Engineer: How does a nanobody hold a site that mixes exposed aromatic rings and loop backbone with a helix bearing both greasy and positively charged side chains? That is the problem posed by this type II toxin-antitoxin system PemK/MazF family toxin from a Thorarchaeota archaeon.

The target: MKHIQVRIRDIVYFDLGETRGHETNKTRPCLVTAIPSEAPHGKGPAGMVVVLPLTSSQHNFWTEVRVRKKGKMKNDSFVLCHQIRALDSSRAERRIAEIGSREMKRVKQVLRIMLGI

The starting nanobody: QVQLQESGGGLVQAGGSLRLSCAASGRTDSIYITGWFRQAPGKEREFVAAINWIADNTYDADSVKGRFAISRDNAKNTVYLQMNSLKPEDTAVYYCAAVRPGGKVDKPSDYDYWGQGTQVTVSS

Predicted complex (target, then binder):
């Protein structure tokens, strides 16, 4: 897959890639939360994105944020704020949606509380 | 520091409806989750529904899905439980509870503040 451009608030399928034993590689929808090289007034490392995985299953954790079905999403989904991770941007495979500003505000609020900042 | 006051319980015939209210007072800016639990005689307290004020999510127990709806009124610091299509097995004391974040919304042990409870009795 060629390197695709992604933006903050995009929902993008990422190859999470890692296998252990009999596990298969996983491609999952993730919300792009930050792009360090695009920080204002300075730049973080290139080629990195910070993402939050999505799931269609509600697991009753307070750190889940609902996102309504839109774009190419198949279902309403839940952003798993407690599974924040950094990925190489080359793992991005396919952009499927962009979440709304209100949904992103809720995600940021949960992250702030969860991270104690 | 947070006080919770339930209201709206009572006696209702099967198939009927009730709306419970949970009004919060005190340091309400520290509440992130409000939930409803119920306890029938001789049974453990069970999860009914909850709302996350931060993420604006709602959660329902399978036993009430499609029949009960939780909602909120931000201006009044009040959470509502609309109960429709009531059955005799819904008879219980209903408790409102609130918590700062920690763990799962369906666990009574994760809640810090509790109301006194309101009786709901569903007759056949």
């Amino acid at each position: 897959m060629k390197h695709i451009q992604v933006r903050i608030r995009d929902i993008v399928y990422f190859d999470l890639g890692e296998t252990r034993g009999h596990e298969t590689n996983k491609t999952r929808p993730c919300l792009v939360t930050a792009i360090p090289s695009e920080a204002p007034h300075g730049k973080g490392p290139a080629g990195m994105v910070v993402v939050l995985p999505l799931t269609s299953s509600q697991h009753n954790f307070w750190t889940e944020v609902r996102v309504r079905k839109k774009g190419k999403m198949k279902n309403d989904s839940f952003v798993l704020c407690h599974q924040i991770r950094a990925l190489d941007s080359s793992r991005a495979e396919r952009r499927i949606a962009e979440i709304g500003s209100r949904e992103m505000k809720r995600v940021k609020q949960v992250l702030r509380i969860m991270l104690g900042i | 520091q947070v006080q919770l006051q339930e209201s709206g319980g009572g006696l209702v015939q099967a198939g009927g409806s009730l709306r419970l209210s949970c009004a919060a007072s005190g340091r309400t800016d520290s509440i992130y989750i409000t939930g409803w639990f119920r306890q029938a005689p001789g049974k453990e307290r069970e999860f009914v529904a909850a709302i996350n004020w931060i993420a604006d999510n709602t959660y329902d127990a399978d036993s009430v899905k499609g029949r009960f709806a939780i909602s909120r009124d931000n201006a009044k610091n009040t959470v509502y439980l609309q109960m429709n299509s009531l059955k005799p097995e819904d008879t219980a004391v209903y408790y409102c509870a609130a918590v700062r974040p920690g763990g799962k919304v369906d666990k009574p042990s994760d809640y810090d503040y509790w109301g006194q409870g309101t009786q709901v009795t569903v007759s056949s």

Analyst: Every structure and binding outcome here is computed, not measured. Numbering runs sequentially along each chain, without an antibody scheme.

Engineer: How would you describe the impact of the binder change D106→Y, in CDR3?

Analyst: Negative, most likely. D106 hydrogen-bonds to and packs against the target's loop residue N60, whereas the variant has no reliable pose. A bulky ring probably cannot reproduce that short polar contact.

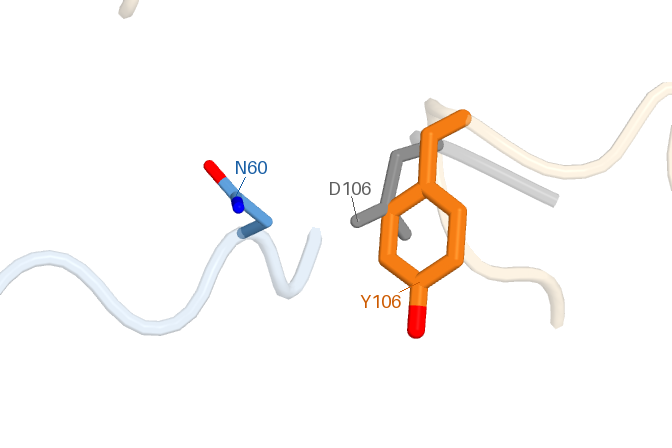
D106→Y beside target N60, with the old side chain gray, the new one orange and target residues blue. Dashes in these pictures mark polar contacts in a single prediction; a bond that most other predictions lack is treated as absent in the text.

Engineer: What consequence does D56→Q, in CDR2, have?

Analyst: Predicted binding is about unchanged. D56 forms a salt bridge with the target's helical R106, which neutral glutamine cannot do. The variant's pose is uncertain, so the contacts don't explain the tie.

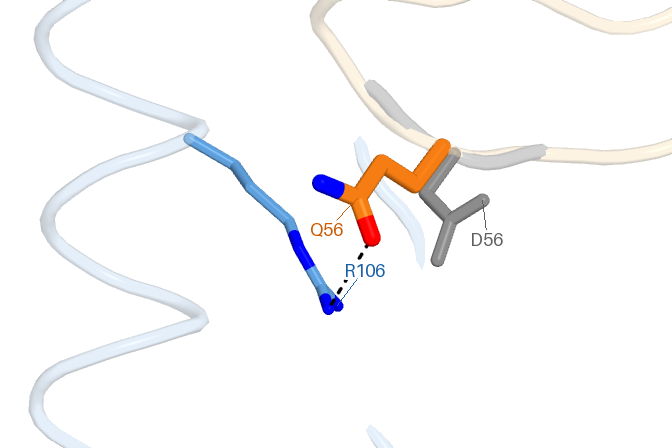
D56→Q beside target R106.

Engineer: Gain, loss or no change from N57→Y with P101→D?

Analyst: A predicted loss. N57 hydrogen-bonds to the target's backbone at E64 and R66, and P101 rests on its W62 and I113. No dependable pose emerges. Charge beside that hydrophobic pair could be costly, but either change may be responsible.

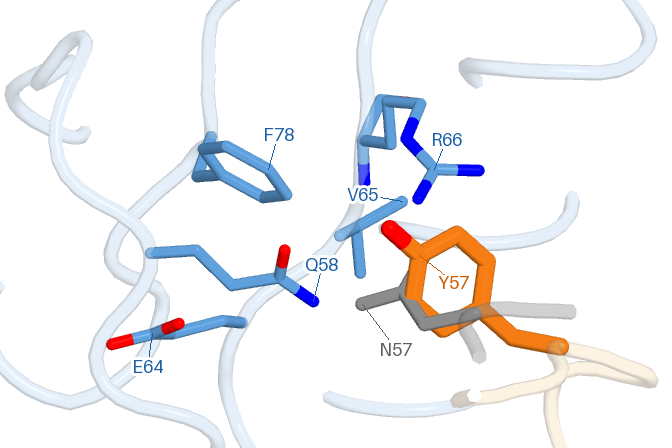
N57→Y among target Q58, E64, V65, R66 and F78.

Engineer: Does G103→P with D106→K outperform the incumbent, still our starting design?

Analyst: No, it is predicted to underperform, with no settled pose. G103 only grazes the target's N60, F61 and W62. Proline restricts the backbone there, while lysine reverses the charge of the residue bonded to N60. Their effects can't be separated.

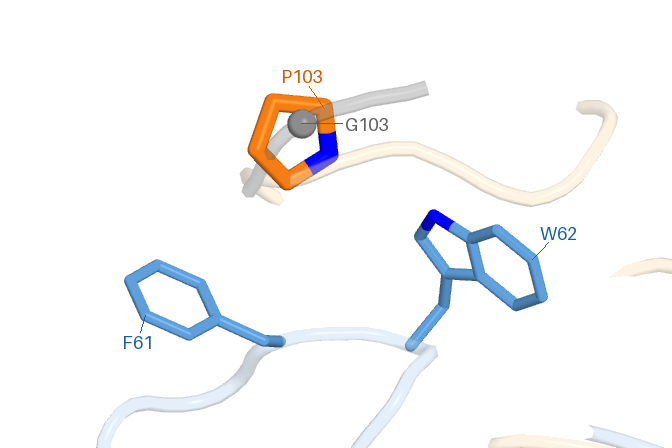
G103→P beside target F61 and W62.

Engineer: Does P101→A alone make this a better binder?

Analyst: Yes, by prediction, and it becomes the incumbent. Alanine keeps the contact with the target's W62 and gives up I113. Binder G103 now makes a backbone hydrogen bond with W62, so removing the proline ring may let CDR3 settle against the target loop.

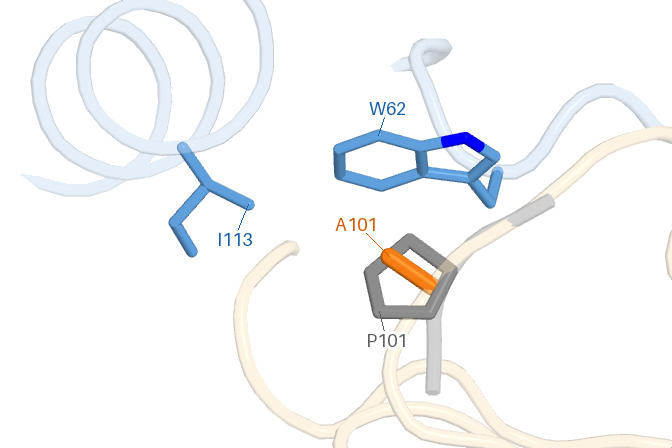
P101→A beside target W62 and I113.

Engineer: What happens to binding with I33→F, A55→P, G102→P and G103→L?

Analyst: It probably deteriorates sharply, and the model cannot place the variant with confidence. In the incumbent, I33 touches the target's W62, A55 touches its V65, and both glycines lie by W62. Extra bulk and stiffness may disrupt that close fit.

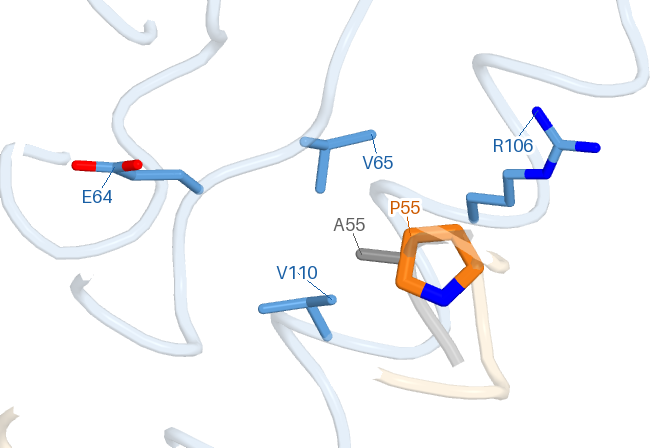
A55→P, with the variant laid onto the earlier pose, near target E64, V65, R106 and V110.

Engineer: How would you describe the impact of I54→V?

Analyst: Negligible, most likely, so I54 stays. Both side chains nestle against Q109, V110 and I113 on the target's helix. Isoleucine's extra carbon seems dispensable.

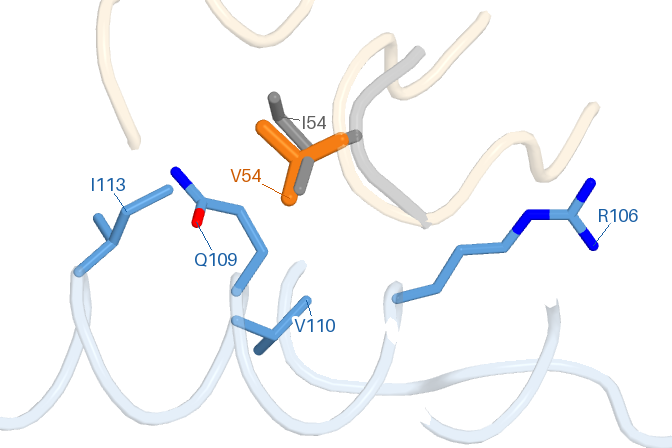
I54→V against target R106, Q109, V110 and I113.

Engineer: What follows from I54→E, N57→S, A101→W and V105→L together?

Analyst: Modelled binding becomes much weaker, and the pose is unresolved. Glutamate brings charge to the helix's hydrophobic patch, serine shortens a hydrogen-bonding side chain, and tryptophan may crowd the target's W62. V105, which pairs backbones with the target's N60, also grows. No single culprit is identifiable.

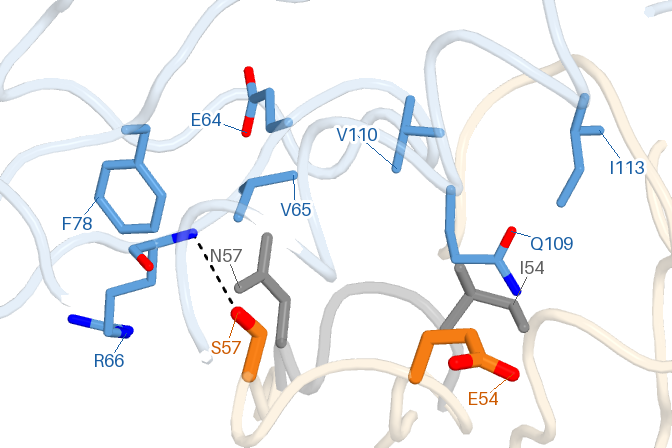
I54→E and N57→S near target E64, V65, R66, F78, Q109, V110 and I113.

Engineer: Gain, loss or no change from A55→V, Y59→E, G102→R and D106→T?

Analyst: A large predicted loss, without a trustworthy pose. The binder gives up Y59's ring against the target's Q58 and N60, and D106's carboxylate at N60, while two small residues near V65 and W62 grow. Any of these could contribute.

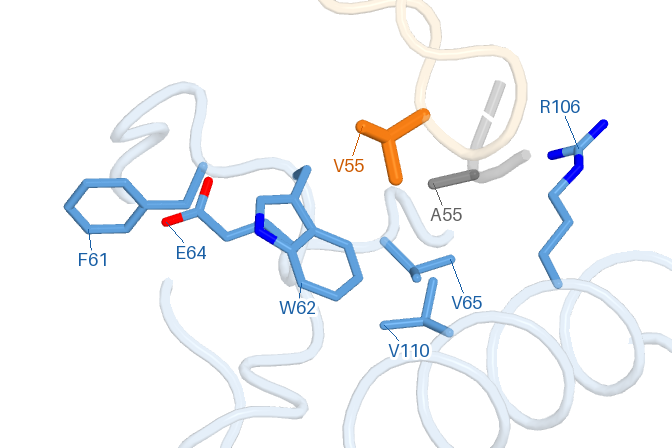
A55→V near target F61, W62, E64, V65, R106 and V110.

Engineer: Does G102→W alone outperform the incumbent?

Analyst: No, it is expected to underperform. G102 just brushes the target's W62, and the tryptophan variant finds no convincing pose. I infer that this position needs glycine's small size or backbone freedom.

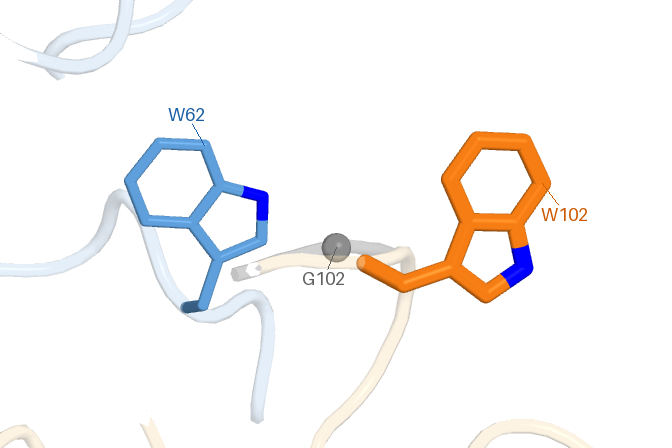
G102→W beside target W62.

Engineer: Do N57→M and K104→R make a better binder?

Analyst: Yes, a far better one in the prediction, and the new incumbent. M57 trades asparagine's backbone hydrogen bonds for packing against the target's Q58, R66 and F78; a flexible nonpolar chain plausibly suits that ring and arginine's aliphatic stem. R104 keeps lysine's contact with the target's F61, but not its N60 contact or its bond to H59's backbone. Binder A55 also loses its packing on V65.

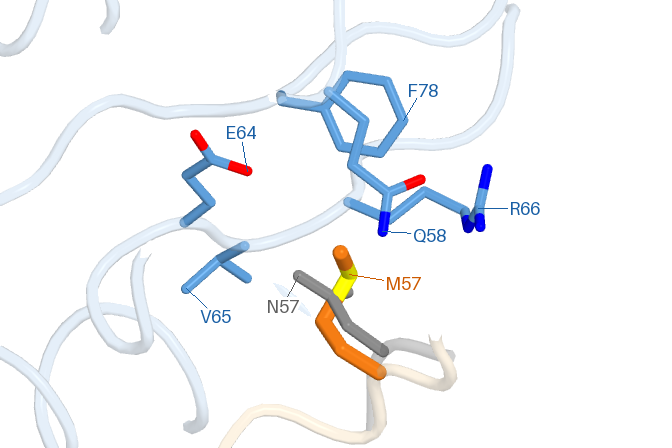
N57→M among target Q58, E64, V65, R66 and F78.

Engineer: What happens to binding with the reversal R104→K?

Analyst: It probably stays level, although lysine restores those contacts with the target's H59 and N60. This isolates methionine as the likely source of the previous gain. The incumbent keeps R104.

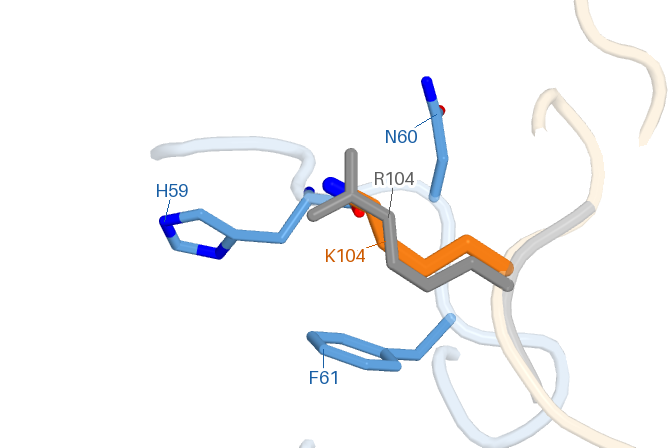
R104→K beside target H59, N60 and F61.

Engineer: How would you describe the impact of W53→F, I54→V, D56→E and D110→S?

Analyst: Positive, most likely, and all four are carried forward. The longer E56 forms salt bridges with the target's R102 and R106, where aspartate reached only R106. V54 meets the target's Q109, V110 and I113, whereas I54 had come to pack on I113 alone. Binder R104 picks up H59's backbone and N60, while positions 53 and 110 make no consistent contact. The added salt bridge is an attractive explanation, but nothing isolates it.

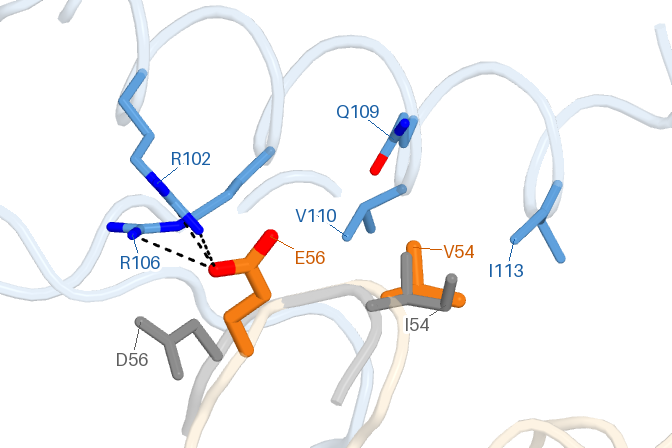
I54→V and D56→E against target R102, R106, Q109, V110 and I113.

Engineer: What consequence do N52→F, A55→L, R100→K and G103→N have?

Analyst: Predicted binding becomes much weaker. F52 and N103 pack on the target's W62 and F61 respectively, but their predecessors' hydrogen bonds to W62's backbone disappear, though binder G102 gains one. L55 presses on the target's R106 and Q109, while V54 loses V110 and E56 loses R106. Binder K65 also approaches the like-charged target R66; position 100 makes no lasting contact either way. The added bulk seems to shift the binder out of register.

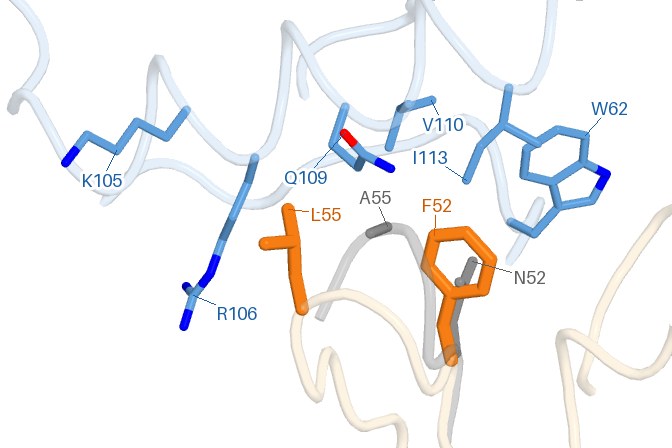
A55→L and N52→F, with the old binder laid onto the new pose, near target W62, K105, R106, Q109, V110 and I113.

Engineer: Gain, loss or no change from Y32→N with S109→E?

Analyst: No predicted change, so the incumbent stays. CDR1's Y32 leans on the target's I113, which asparagine hardly reaches, and binder position 109 has no stable contact. Binder G102 gains a backbone bond to W62, perhaps compensating.

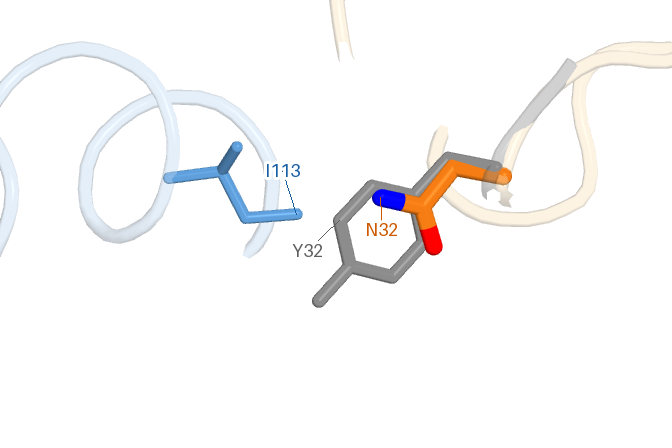
Y32→N beside target I113.

Engineer: Which design is best overall?

Analyst: The one carrying W53→F, I54→V, D56→E, N57→M, P101→A, K104→R and D110→S. It is predicted to bind far better than the start, with a confidently modelled interface.

Its sequence: QVQLQESGGGLVQAGGSLRLSCAASGRTDSIYITGWFRQAPGKEREFVAAINFVAEMTYDADSVKGRFAISRDNAKNTVYLQMNSLKPEDTAVYYCAAVRAGGRVDKPSSYDYWGQGTQVTVSS

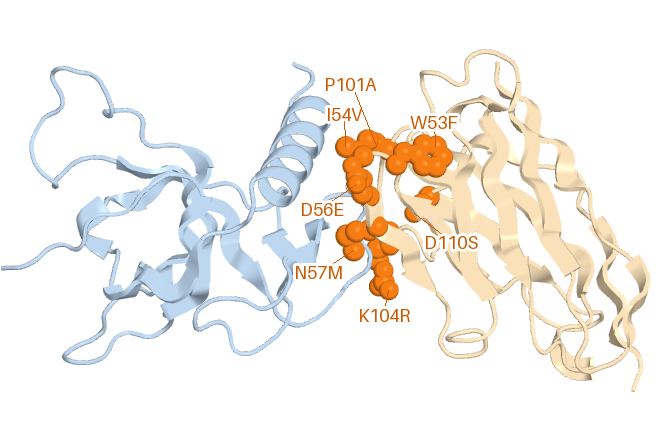
The final complex, with the target pale blue, the binder pale orange and side chains differing from the start as orange spheres.

Engineer: What does this target want from a binder?

Analyst: The predictions favor a compact CDR3 along the target's N60 to W62 loop: alanine at binder position 101, glycines at 102 and 103, backbone bonds from G103 and V105, and aspartate at 106. Lysine or arginine serves at 104. I33 and N52 also engage the target's W62, through packing and a backbone hydrogen bond respectively, and Y59 rests on its N60.

In CDR2, they favor methionine at 57 against the target's V65, R66 and F78, and valine or isoleucine at 54 against the helix. Glutamate at 56 reaches both helical arginines, though its own contribution is unproven.

They disfavor tryptophan at 102 and tyrosine at 106. On weaker evidence from combined changes, avoid bulk at 52, 55, 101 and 103, and charge against the hydrophobic patches.